# Designing a minibinder for a thioredoxin-like protein

The starting design is an 82-residue minibinder that rests its first and third helices against a thioredoxin-like fold domain-containing protein from Actinomycetota.

Target sequence, possibly one domain of the protein: MANNPPLDLTLTPINGPGRSVNAWISMFHLVFVALDPSNERSRRILDTATRVFDTYDEADCRVAWLVAGDAADTRKFLGPLADEVLTFIDPDYTAIKAFGLATLPAIVHLGVDGSIANATEGWDPAGWRKLTDELSRVLKWTQPPIPWPTDPAPFDGAPLRALA

Starting binder: DEYREERRFLLRLLRELAKEEDVVGIFSDYNPNWGPWLRRHRKDIIEYILEYVEKNGIDSVEGLSMEQVLELIKRYFKEVNQ

Helix 1 of the binder gathers Arg4, Arg7 and Arg8 around target Asp60, while its Arg15 pairs with target Glu58. On helix 3, Asp44 and Glu47 form salt bridges with target Arg19 and Arg62, and binder Ile46 and Leu50 cover target Phe28 and Met27, respectively.

All structures here are modelled, and every verdict on binding is a prediction drawn from them, not a measurement. Each variant carries mutations in the binder and is compared with the template, the best design so far.

## The charged contacts of both helices

Arg4→Ala, Arg8→Ala and Glu47→Ala: a far worse predicted binder. Alanine cannot replace the arginines' salt bridges to target Asp60, or the glutamate's to target Arg19 and Arg62. The variant has no reliable modelled position, and the loss cannot be assigned to any one mutation.

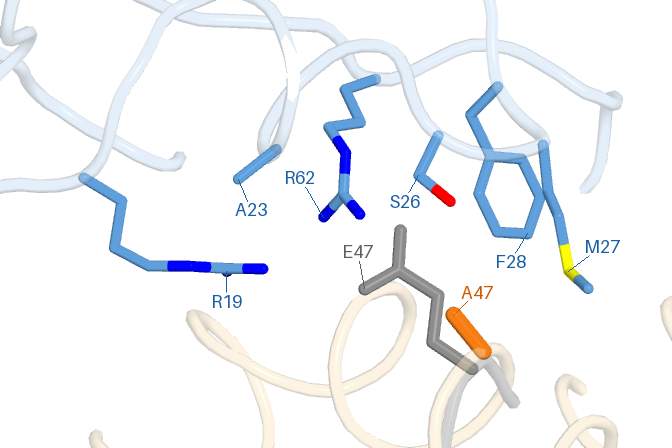
Glu47→Ala near target Arg19, Ser26 and Arg62, with the old side chain gray, the new one orange and target residues blue. In every panel, a dashed line is a polar contact in that particular model; a bond that most other predictions lack is treated as absent in the text.

Due to Arg7→Phe, the predicted interaction is severely undermined. Binder Arg7 lies against target Phe28 while pairing with target Asp60. A phenyl ring has no charge to offer, which may explain why this variant cannot be placed with confidence.

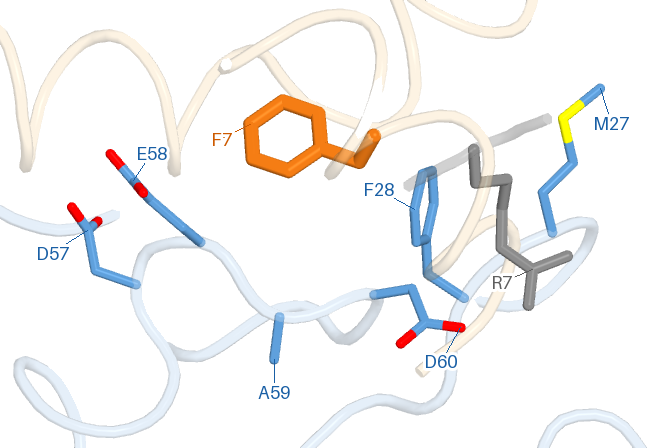
Arg7→Phe, laid onto the template's pose, near target Phe28 and Asp60.

When introduced into this binder, Glu47→Tyr greatly impairs predicted binding. Besides its salt bridges, the glutamate hydrogen-bonds to target Ser26 and rests on target Met27 and Phe28. No dependable pose emerges for tyrosine; its bulky ring may fit too poorly to repay the lost charge.

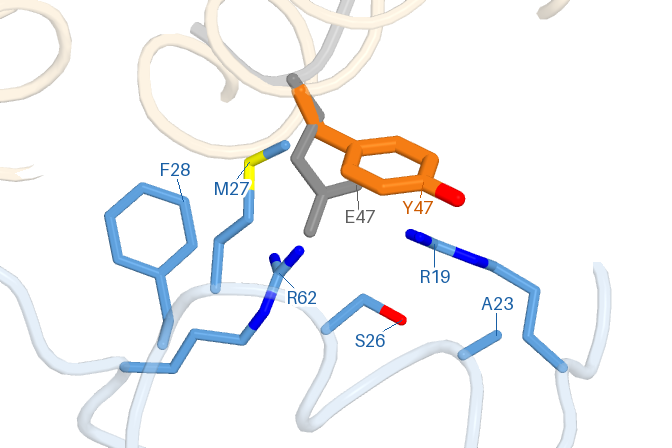
Glu47→Tyr beside target Arg19, Ser26, Met27, Phe28 and Arg62.

Arg4→His, Ile46→Met and Glu47→Gly: a much weaker binder in the prediction. The original residues engage target Asp60, Phe28 and the Arg19–Arg62 pair, respectively, and the new arrangement is uncertain. Glycine removes a side chain and may also loosen helix 3, though its share of the loss is unknown.

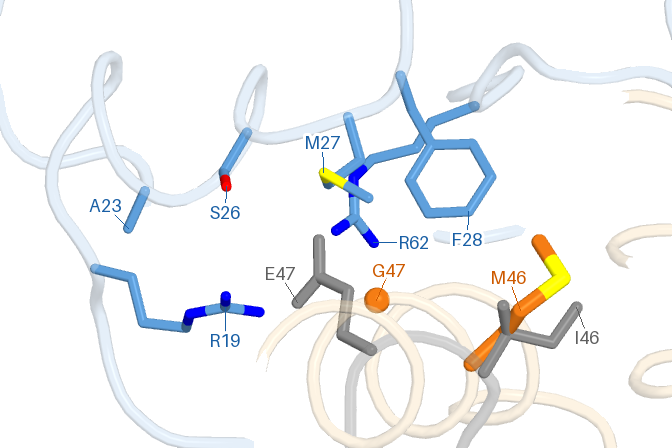
Glu47→Gly and Ile46→Met near target Arg19, Met27, Phe28 and Arg62.

With Arg7→Lys, Arg15→Lys and Arg42→Ile, the modelled interaction is weakened. Binder Lys7 keeps the salt bridge to target Asp60 and adds a hydrogen bond to the backbone of target Met27. However, binder Lys15 only grazes target Glu58, and binder Ile42 gives up arginine's salt bridge and backbone hydrogen bond to target Asp57. These losses plausibly outweigh the gain.

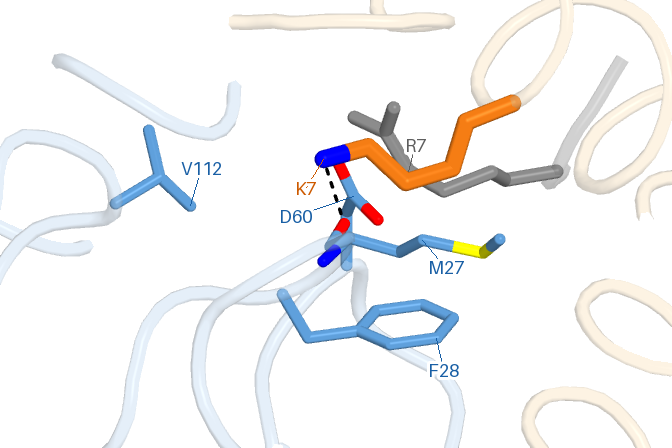
Arg7→Lys beside target Met27, Phe28 and Asp60.

## Around target Arg19 and Arg62

Introducing Asp44→Asn sharply impairs computed binding. Asparagine is about the size of aspartate but cannot form salt bridges with target Arg19 and Arg62. No convincing complex is found, suggesting that the negative charge matters here.

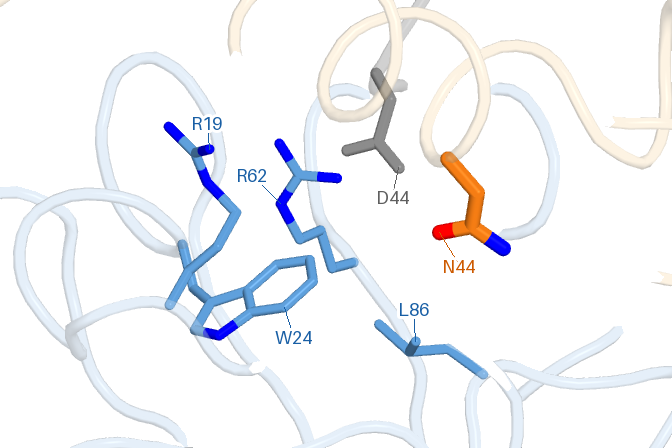
Asp44→Asn near target Arg19, Trp24, Arg62 and Leu86.

Leu11→Ile, Arg39→Leu and Glu47→Arg: a far poorer predicted binder. In the template, Leu11 touches target Glu58 and Asp60, and binder Arg39 pairs with target Asp54 and Asp57. The new arginine could repel target Arg19 and Arg62, but with simultaneous changes and no trustworthy pose, that remains an inference.

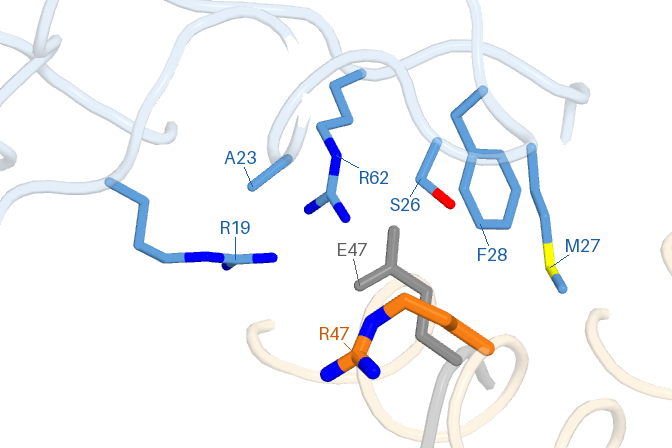
Glu47→Arg near target Arg19, Ser26, Phe28 and Arg62.

Due to Asp44→Glu, the predicted interaction is undermined. Glutamate retains the salt bridges to target Arg19 and Arg62, but other contacts shift. Binder Arg42 gains a salt bridge to target Glu58, while binder Lys43 loses its hydrogen bond to the backbone of target Asp57. Binder Arg15 and Arg40 also stop packing against target Glu58 and Asp83, respectively. The extra methylene may nudge the binder out of register.

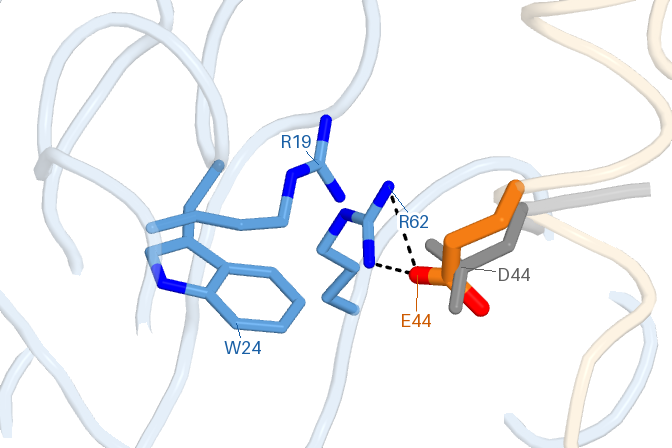
Asp44→Glu beside target Arg19, Trp24 and Arg62.

When introduced together, Arg40→Val, Lys43→His and Glu47→Ile improve predicted binding, and this variant becomes the template. Binder Val40 trades arginine's hydrogen bond to the backbone of target Asp83 for packing along target Glu84, Val85 and Leu86. Binder His43 stays against target Phe28, Cys61 and Arg62, keeping the hydrogen bond to the target backbone at Cys61 but losing those at Asp57 and Ala59. Binder Ile47 lies on target Ser26, Met27 and Phe28, and binder Arg15 gains a salt bridge to target Asp57.

The salt bridges of binder Glu47 are therefore dispensable in this setting. Compact nonpolar packing may compensate for them, although no single mutation can take the credit.

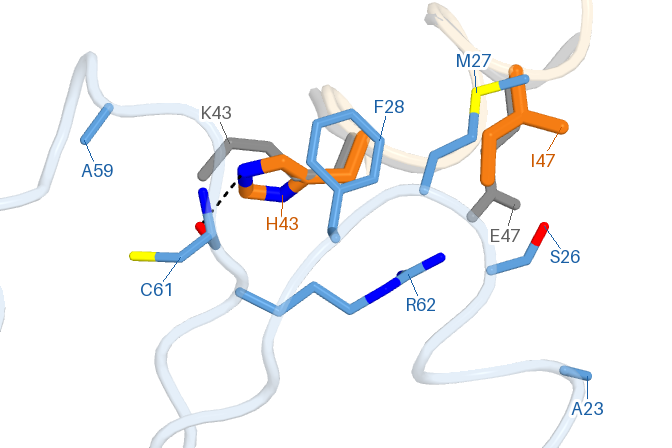
Lys43→His and Glu47→Ile among target Ser26, Met27, Phe28, Cys61 and Arg62.

## The nonpolar patch and the surrounding rim

Trp37→Glu: essentially no change in predicted binding. Neither side chain makes lasting contact with the target from this helix 3 position, which probably explains why so different a residue is tolerated. The template keeps tryptophan.

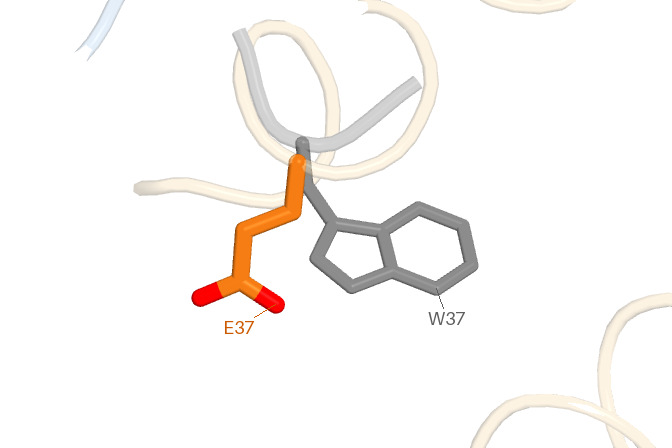
Trp37→Glu, with no target residue close enough to be drawn.

With Ile46→Phe, the modelled interaction is weakened. Isoleucine touches target Phe28, whereas the ring also reaches target Met27, and binder Arg15 and Arg42 gain packing against target Asp57. These added contacts do not explain the decline, and isoleucine stays.

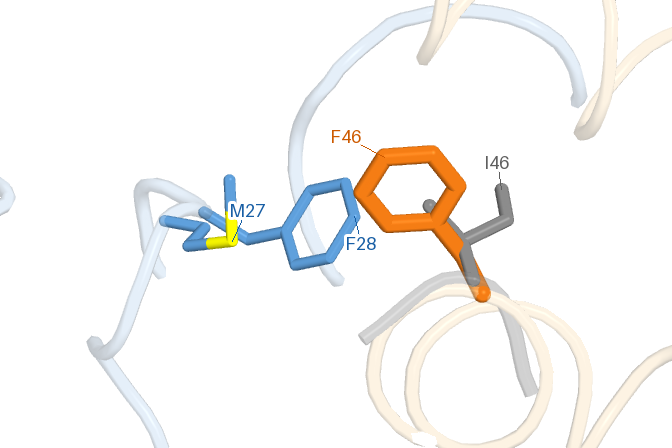
Ile46→Phe beside target Met27 and Phe28.

Placed in the template, Arg4→Phe has little effect on predicted binding and is not retained. The arginine pairs with target Asp60, hydrogen-bonds to the backbone of target Val138 and touches target Leu139, but sits near the positive charge of target Lys140. Phenylalanine simply rests against that lysine. Relief of repulsion may offset the lost bonds.

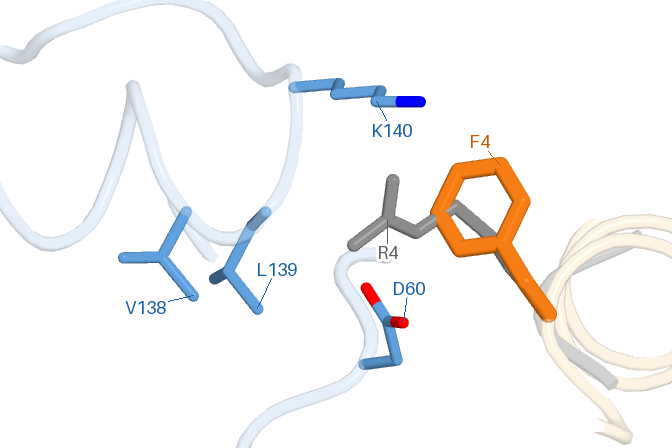
Arg4→Phe near target Asp60, Val138, Leu139 and Lys140.

## The start of helix 3 and the target's acidic residues

Pro36→Val: an equivalent binder, by prediction. Proline only brushes target Asp83, and valine makes fuller contact, but binder Val40 loses its contact with target Val85. The changes may cancel, and the template keeps proline.

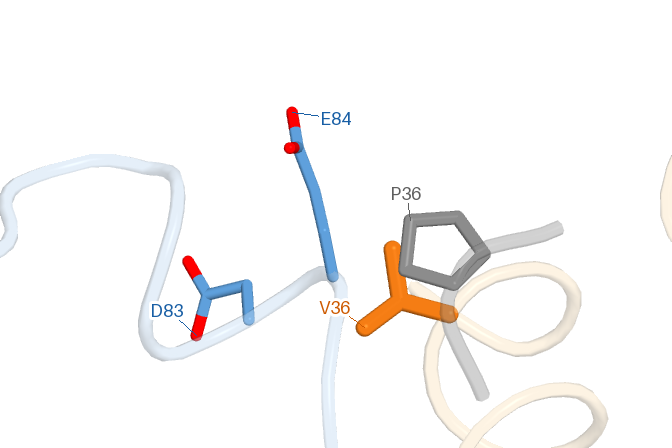
Pro36→Val beside target Asp83 and Glu84.

Due to Trp34→Pro, the predicted interaction is reinforced, and the mutation joins the template. Neither residue consistently touches the target, so contacts offer no explanation. Proline often suits the first turn of a helix and might help set the shape of helix 3.

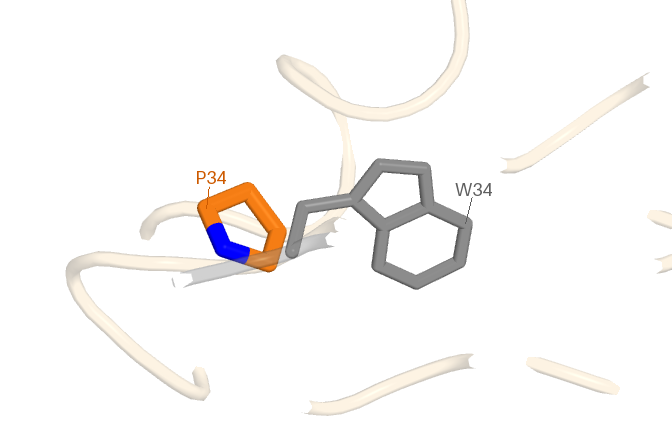
Trp34→Pro, with no target residue near enough to be shown.

When introduced into this template, Arg7→Phe, Pro36→Ala and Arg39→Lys impair predicted binding, so none is kept. Binder Phe7 lies against target Phe28, Ala59 and Asp60 without arginine's salt bridge. Binder Ala36, like proline, hardly reaches target Asp83. Binder Arg39 has no stable contact in this template, and lysine only skims target Asp57 and Glu84.

Elsewhere, binder Val40 gains contact with target Glu84, but target Asp60 loses its salt bridge with binder Arg8 and its packing with binder Leu11, and binder Ile46 leaves target Phe28. Together with the earlier Arg7→Phe variant, this points to the lost charge as a likely cause, though it is not isolated here.

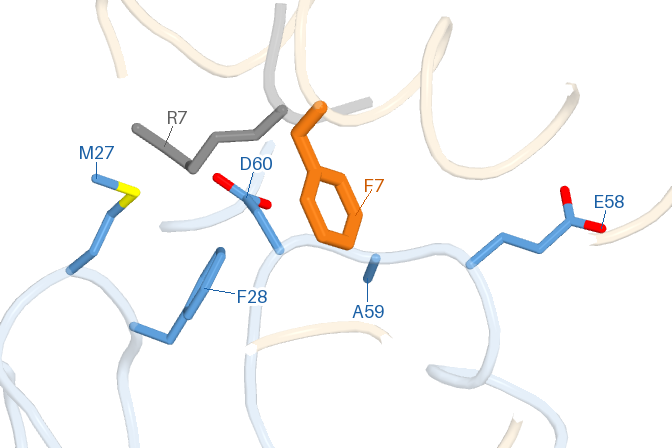
Arg7→Phe beside target Phe28, Ala59 and Asp60.

## What this target wants from a binder

The best predicted design carries Trp34→Pro, Arg40→Val, Lys43→His and Glu47→Ile. It ranks above the starting design, and its interface is modelled with confidence.

Final binder: DEYREERRFLLRLLRELAKEEDVVGIFSDYNPNPGPWLRVHRHDIIIYILEYVEKNGIDSVEGLSMEQVLELIKRYFKEVNQ

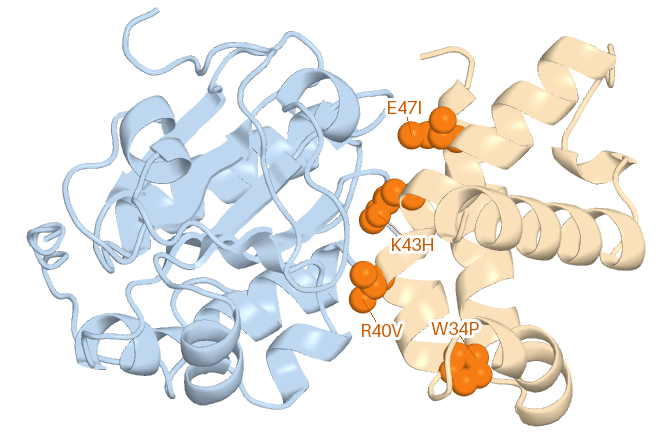
The whole final complex, with the target pale blue, the binder pale orange and side chains that differ from the start as orange spheres.

The predictions favor positive side chains facing the target's acidic loop: binder Arg7 and Arg8 at target Asp60, and binder Arg15 and Arg42 around target Asp57 and Glu58. Binder position 4 is more tolerant, accepting phenylalanine. Opposite target Arg19 and Arg62, they favor a short acid at binder position 44, where aspartate surpasses both asparagine and glutamate.

Around these charges, the favored binder packs Ile46, Ile47 and Leu50 over target Met27 and Phe28, sets its His43 against target Cys61, and places its Val40 on target Val85 and Leu86. Binder Val40, His43 and Ile47 are supported only as a set, and binder Pro34 appears to help indirectly. The predictions argue against phenylalanine at binder positions 7 and 46, tyrosine at 47, and neutralizing or lengthening binder Asp44.